# Reading a nanobody interface with DsrE

The target was the sulfur reduction protein DsrE from Methanobacteriales, possibly a single domain of it. The site examined here spanned helices, strands and loops, and mixed many acidic side chains with aromatic and aliphatic ones.

Target sequence: MKSALIIIDRAPYGCENAFSGLYIVIACLNSSLDADVLLMEDGVYAAVADQVSEAIGYPNVEELTYLIFPEGSVFVHERSLKERGLEEEDLVEAAEIINDEELHEILSAKSETAILKI

The binder was a 121-residue nanobody, with three variable loops (CDR1, CDR2 and CDR3) on a supporting framework.

Starting sequence: EVKLVESGGGLVQPGGSLRLSCAASGRIFSIPPMGWYRQTPGKQRDLVAGITRNGFTKYGDSVKGRFTISRDNTKNTVYLQMNSLKPEDTAVYYCAAKIRLRGRGGPRLYWGQGTQVTVSS

The two are predicted to dock like this:
């Protein structure tokens, strides 16, 4: 196994799962394991550029995505964005928007990639 | 087949400047995120600078303010302008790209062969 893909499908603030997923990717990269994060469904909110976290005491999720770049990719599912009325301009600069065909290719990764849903 | 070709390394005196180039060639599905890493003997590779296809940049703490990463998307080429060079910048500099190939699932990290930068009197 030479890489990991972490899938986050729950919104960050008010849910520990999104933070745990981002920390797992960062830990993988710090251990020289190739790793990416895929944000889909409500998980796409983790890629929204947002300064509110400082006012309420939560970690800044945007800063965590920048810790993943450039070694790891931050994929954001296009259909999940459209369903939530979000556009590219709403997202952090590190986000890479992918459509359903690209999502299928990523999820069809060969046996060298471990896929973990958080 | 994907190739990353670095150029621009060499010997320079402290305080000098160098500009590194890295061209990505092959049948690349999309413009990749690219960056530079450096390695001294006996140590792991350290991030120097990275850049997304949209131009967002990130720098290692020791080079921030002295180095500038840029890219030319029409040539799939990334540049590293290195100013105010110090002896501790001596290392092999590697180009890296997170490249997606059609039919291969998600992107993978590819490395160039490296180019030597030596900062010495």
């Amino acid at each position: 196994m030479k890489s990991a893909l972490i899938i986050i499908d729950r919104a960050p603030y008010g849910c520990e799962n999104a933070f745990s997923g981002l920390y797992i990717v960062i830990a993988c990269l710090n251990s020289s394991l190739d790793a990416d994060v895929l944000l889909m469904e409500d998980g796409v909110y983790a890629a929204v550029a947002d300064q509110v976290s400082e006012a309420i005491g939560y970690p800044n999720v945007e800063e965590l995505t920048y810790l993943i770049f450039p070694e790891g990719s931050v994929f954001v599912h296009e259909r999940s964005l459209k369903e939530r009325g979000l556009e590219e301009e709403d997202l952090v600069e590190a986000a890479e928007i992918i459509n359903d065909e690209e999502l299928h290719e990523i999820l069809s990764a060969k046996s060298e990639t471990a896929i973990l849903k958080i | 087949e994907v190739k990353l070709v670095e150029s621009g390394g060499g010997l320079v005196q402290p305080g000098g400047s160098l500009r590194l180039s890295c061209a990505a060639s092959g049948r690349i599905f999309s413009i990749p995120p690219m960056g530079w890493y450096r390695q001294t003997p006996g140590k792991q590779r350290d991030l120097v600078a990275g850049i997304t296809r949209n131009g967002f940049t990130k720098y290692g703490d020791s080079v921030k303010g002295r180095f500038t990463i840029s890219r030319d998307n029409t040539k799939n080429t990334v540049y590293l302008q290195m100013n105010s060079l110090k002896p501790e910048d001596t290392a092999v500099y590697y180009c890296a790209a997170k490249i997606r190939l059609r039919g291969r699932g998600g992107p993978r990290l590819y490395w160039g062969q490296g180019t030597q930068v030596t900062v010495s009197s």

All structures and binding outcomes below were predicted by computer, and none was measured. Numbering runs sequentially along each chain, without an antibody scheme. Each step was compared with the parent sequence, meaning the best design up to that point. All edits were in the binder, and target residues are labelled as such.

## Step 1: F29Y

F29Y added a hydroxyl to a CDR1 ring. The starting design could not be placed reliably on the target, so F29 had no assignable contacts. Predicted binding was unchanged, and the parent sequence stayed. The variant's placement was uncertain too, leaving no contacts to interpret.

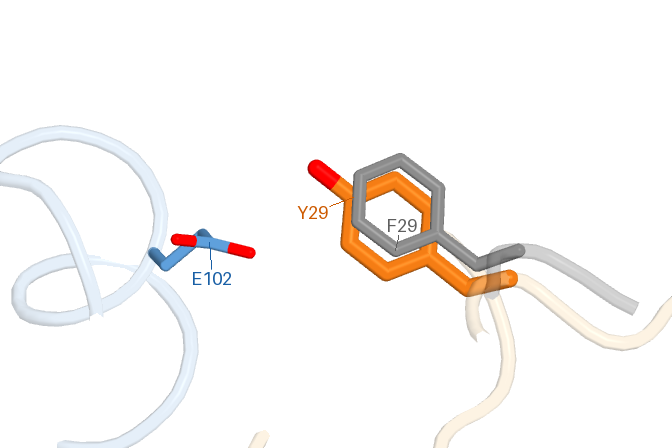
F29Y near target E102, with the old side chain gray, the new one orange and target residues blue. Each close-up shows one of several predicted models, with close polar atoms joined by dashes; the text goes by what most predictions agree on, which may be fewer bonds.

## Step 2: T52N

T52N exchanged one small polar residue for another in CDR2, where the threonine's contacts were likewise unknown. Predicted affinity was far higher, and the edit was carried forward. The nanobody now took a definite position, with N52 against target F69 and hydrogen-bonded to the backbone of target E93. Threonine branches close to its backbone, which may have suited this spot poorly.

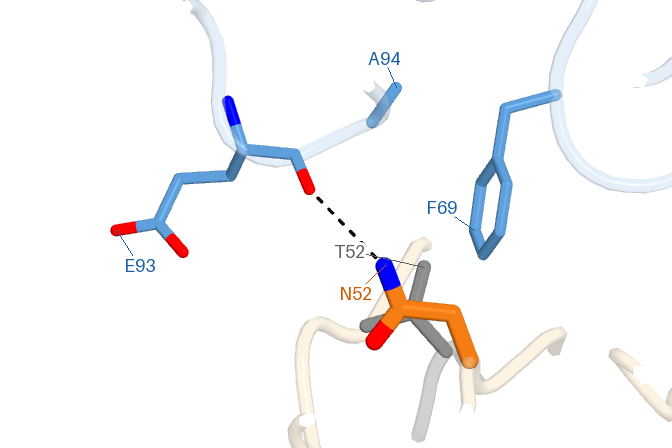
T52N with target F69, E93 and A94.

## Step 3: F56R

F56R replaced a CDR2 ring that lay against target Y66, F69 and E93. Predicted binding was sharply reduced, so F56 stayed. Of those partners, arginine kept only E93. Binder K58 gained contact with target Y66 but lost its bond to the target F69 backbone, and binder L47 left target P70. The aromatic patch probably needed a ring, despite the acid beside it.

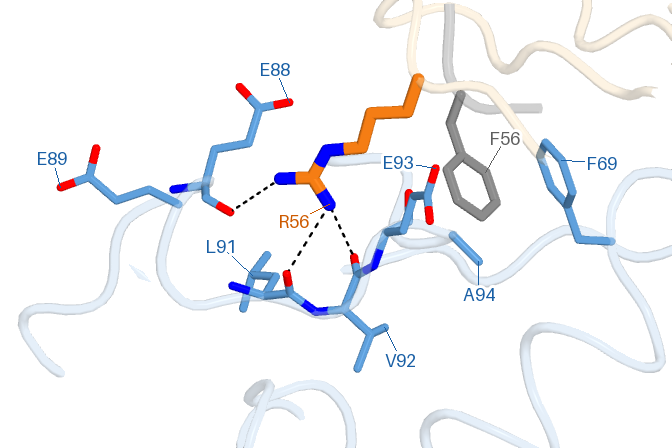
F56R with target residues including F69, E93 and A94.

## Step 4: G105K + G106L

G105K + G106L gave side chains to two CDR3 glycines. The G105 backbone had hydrogen-bonded to target E105, while G106 grazed target E105 and I106. The pair gave far lower predicted affinity and was dropped. No reliable placement remained. Glycine permits turns that other residues resist, so the loop may have been distorted, though this step could not implicate either edit alone.

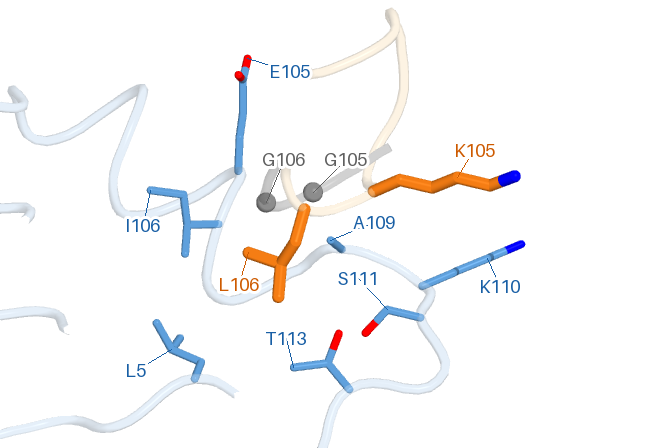
G105K + G106L with target residues including L5, E105, I106 and K110.

## Step 5: I51V + N52D

I51V + N52D altered adjacent CDR2 residues. I51 had only brushed target F69, whereas N52 rested on it and bonded to the target E93 backbone. Predicted binding was greatly reduced, and neither edit was kept. The complex again became uncertain. Aspartate's charge may have been repelled by this acidic surface, but the valine's share was not separated.

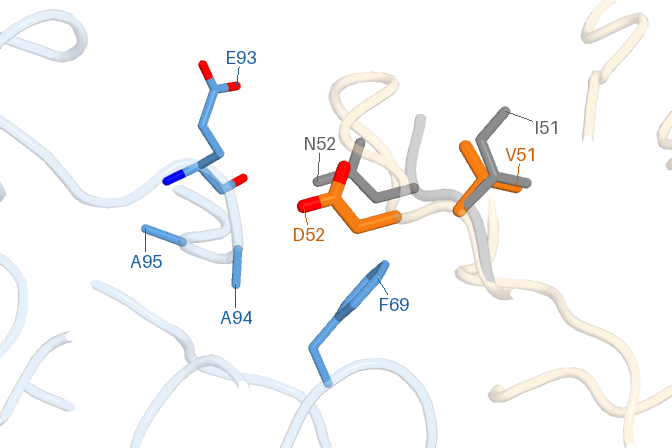
I51V + N52D, laid onto the earlier design's pose, with target F69, E93, A94 and A95.

## Step 6: P33S + N54R

P33S + N54R changed two lightly engaged residues: P33 in CDR1 skimmed target P70, and N54 in CDR2 skimmed target E88. Predicted binding improved, and both edits entered the parent sequence.

S33 lay against target P70 and hydrogen-bonded to its backbone. R54 formed a salt bridge with target E88 and bonded to the backbone of target E88, V92 and A95. Elsewhere, CDR1 and the framework gained contacts while CDR3 lost some. Either edit could have supplied the benefit, plausibly through the new hydrogen bonds.

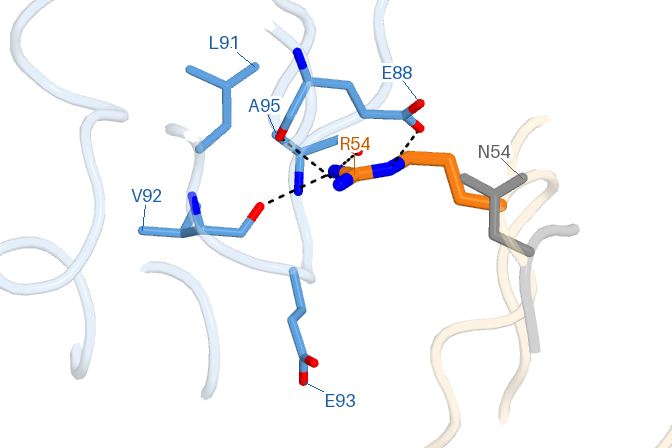
N54R with target E88, L91, V92, E93 and A95.

## Step 7: K58R

K58R kept the charge of a CDR2 lysine that touched target F69 and bonded to the backbone of target Y66 and F69. With predicted affinity about the same, K58 remained. Arginine bonded to the backbone of target L67 and F69, suggesting that either long hydrogen-bond donor could serve.

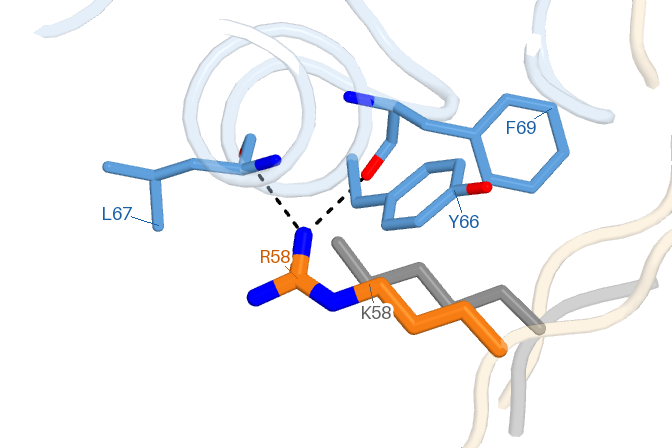
K58R with target Y66, L67 and F69.

## Step 8: N52H

N52H put a ring where asparagine had met target F69 and the target E93 backbone. Predicted affinity was lower, and the edit was set aside. Histidine touched target F69, A94 and E96, hydrogen-bonding to the latter two, while binder F29 lost target E105. Despite its added contacts, the bulkier residue may have shifted the neighbouring loops.

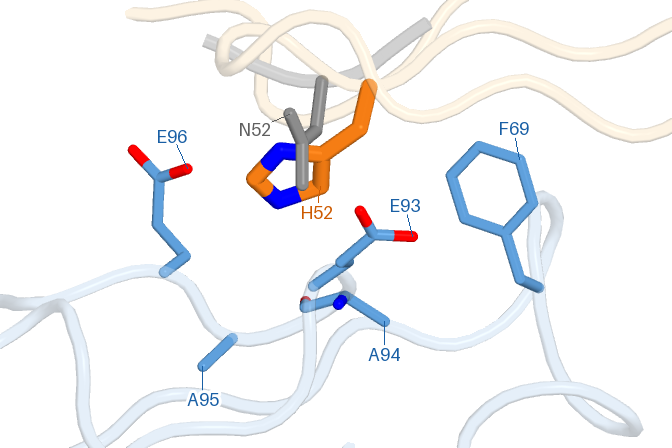
N52H with target F69, E93, A94, A95 and E96.

## Step 9: R53Y + R108V

R53Y + R108V removed two positive charges. R53 in CDR2 had formed a salt bridge with target E96, and R108 in CDR3 had just reached target K2, S3 and D34. Predicted binding was reduced, so the parent sequence stood. Y53 touched target E96 without pairing charges, and V108 grazed target D34. The lost salt bridge was a plausible cause, though the edits came together.

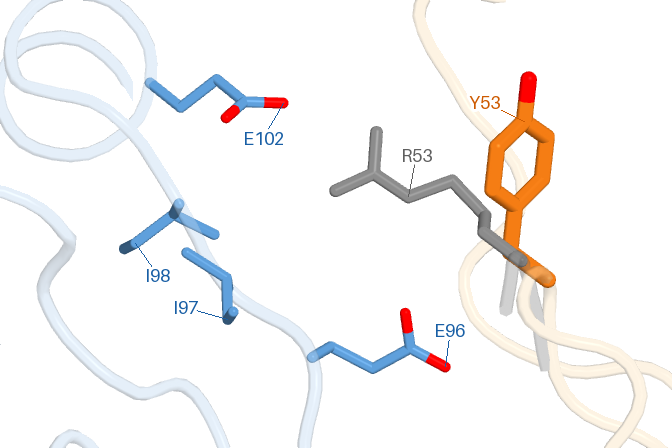
R53Y with target E96, I97, I98 and E102.

## Step 10: R108S

R108S, alone, shortened that arginine at the fringe of target K2, S3 and D34. Predicted binding held steady, and the edit was not adopted. Serine kept faint contact with target D34. Arginine seemed dispensable here, which pointed toward R53Y in the previous step, although valine and serine need not behave alike.

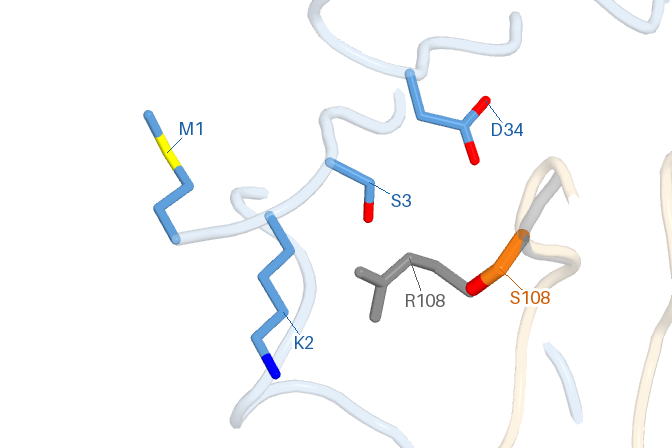
R108S with target M1, K2, S3 and D34.

## Step 11: R100L

R100L replaced a CDR3 arginine that lay against target E102 and I106, engaging E102 through a salt bridge and a bond to its backbone. Predicted affinity was higher, making this the new parent sequence.

Leucine nestled against target E102, E105 and I106, and binder S30 gained a hydrogen bond to target E102. Isoleucine and the carbon stems of the glutamates probably offered a nonpolar helix face. An exposed salt bridge can be worth less than such packing, because both charges must shed water to pair.

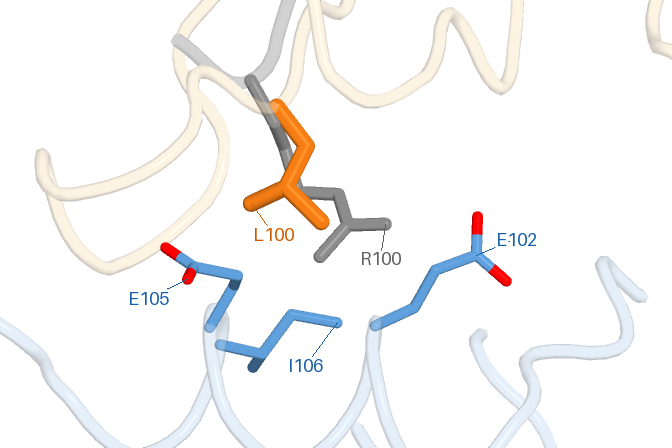
R100L with target E102, E105 and I106.

## Step 12: N52S

N52S shortened the residue resting on target F69 and bonded to the target E93 backbone. Predicted binding was essentially unchanged, and N52 stayed. Serine kept the ring contact without the hydrogen bond. Asparagine's advantage over threonine therefore seemed to owe more to shape than to that bond.

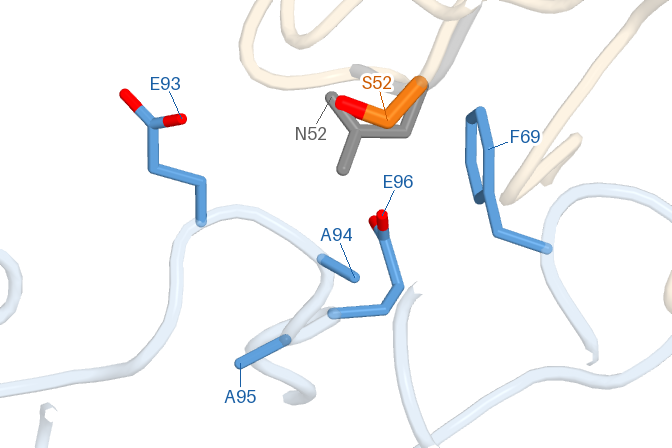
N52S with target F69, E93, A94, A95 and E96.

## Step 13: G106L

G106L, now alone, changed a glycine that shared a backbone-to-backbone hydrogen bond with target E105. There was little change in predicted affinity, and glycine was retained. Leucine reached target L5 and D36, while binder R108 and L109 lost polar contacts, perhaps an even trade. This cast suspicion on G105K or the combination in step 4, although the parent sequence had since changed.

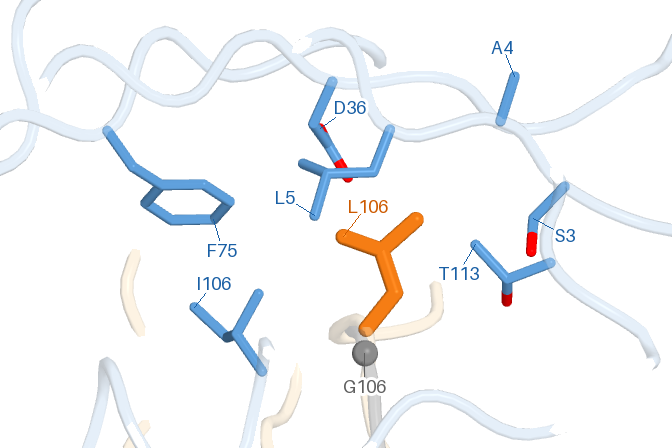
G106L with target residues including L5, D36, F75 and I106.

## Step 14: P32G

P32G removed a CDR1 proline seated against target F75 and E96. Predicted binding stayed level, and the parent sequence was kept. Glycine scarcely reached target E96, but binder S30 and S33 gained contacts, which may have compensated.

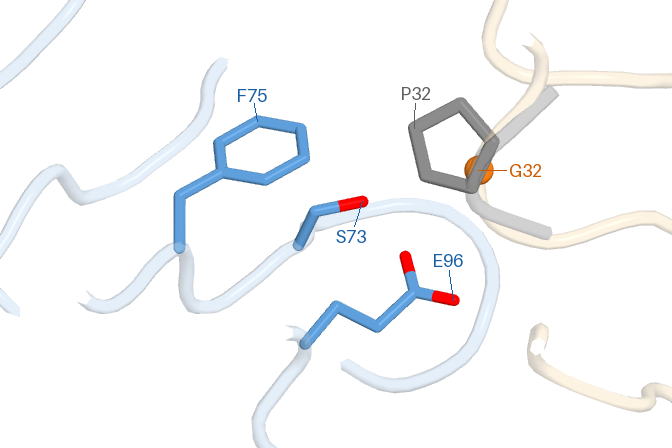
P32G with target S73, F75 and E96.

## Step 15: F29N + S30K

F29N + S30K altered CDR1, where F29 covered target E101, E102 and E105, and S30 hydrogen-bonded to target E102. The pair left predicted affinity similar and was not carried forward. N29 made little contact, while K30 formed salt bridges with target E96 and E102. Binder R53 lost its own bridge to target E102, so lysine may partly have taken over an existing role.

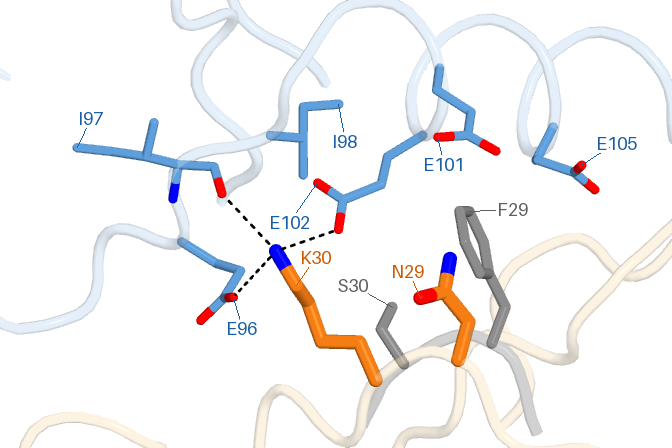
F29N + S30K with target residues including E96, E101, E102 and E105.

## Step 16: N52Y + L109Y

N52Y + L109Y introduced two tyrosines. N52 had engaged target F69 and E93, while L109 in CDR3 touched target E71 and bonded through its backbone to target D34. Predicted binding was reduced, and both edits were dropped.

Y109 kept those contacts and added target P70. Y52 spread across target F69, A94, A95 and E96, while binder R54 lost bonds to the backbone of target E88 and V92. Crowding at position 52 would match the histidine result, though neither tyrosine was tested alone.

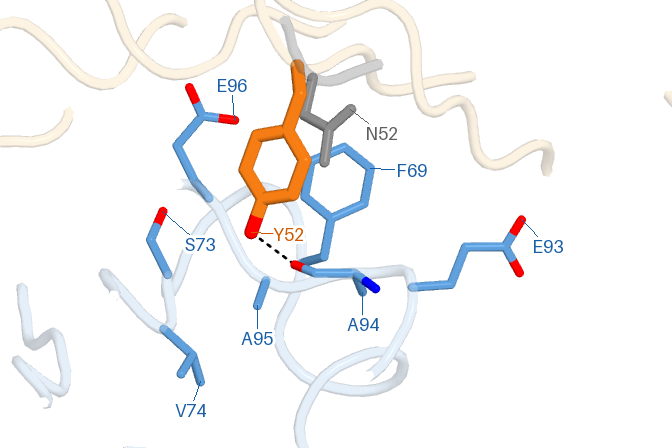
N52Y with target residues including F69, A94, A95 and E96.

## Step 17: G103K + R104N

G103K + R104N moved a positive charge along CDR3. The G103 backbone had bonded to target E105, and R104 had brushed target E105 and K110. Predicted binding was about the same, so the parent sequence remained. Both new residues met the target only glancingly, suggesting that these side chains contributed little.

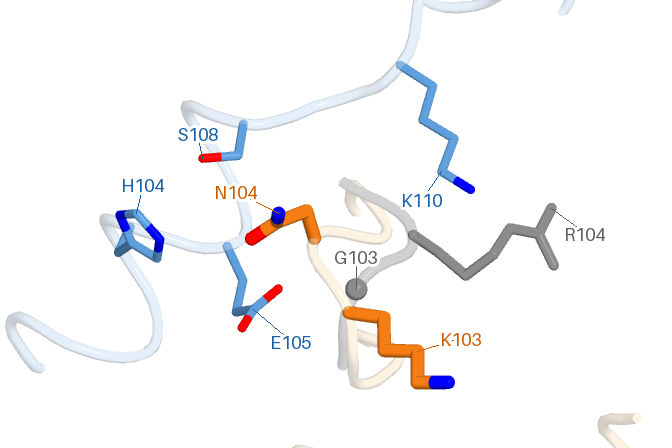
G103K + R104N with target H104, E105, S108 and K110.

## The best design and what the target favored

The best design carried T52N + P33S + N54R + R100L. Its predicted affinity was far higher than that of the start, and its interface was modelled with confidence.

Final sequence: EVKLVESGGGLVQPGGSLRLSCAASGRIFSIPSMGWYRQTPGKQRDLVAGINRRGFTKYGDSVKGRFTISRDNTKNTVYLQMNSLKPEDTAVYYCAAKILLRGRGGPRLYWGQGTQVTVSS

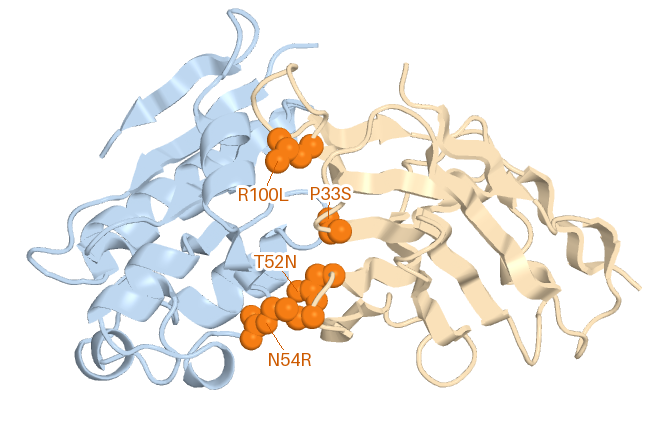
The whole final complex, with the target pale blue, the binder pale orange and side chains that differ from the start as orange spheres.

The predictions favored an interface anchored by CDR2. Binder position 52 did best with a small, neutral, polar residue, asparagine or serine, beside target F69. Position 56 favored a ring against target Y66 and F69, and position 58 accepted lysine or arginine as a donor to the target backbone. Binder R53 and R54 paired with target E96 and E88, and S33 bonded to target P70, although support for these three came from paired edits. In CDR3, position 100 favored leucine over arginine against the helix bearing target I106.

The predictions argued against threonine or histidine at binder position 52 and arginine at 56. Less directly, they disfavored aspartate or tyrosine at 52, tyrosine at 53 and lysine at 105. Positions 29, 30, 32, 103, 104, 106 and 108 tolerated some change without gain. Acidic as this target was, the predictions favored positive charge only at particular spots, with nonpolar packing on its aromatic patch and helix face.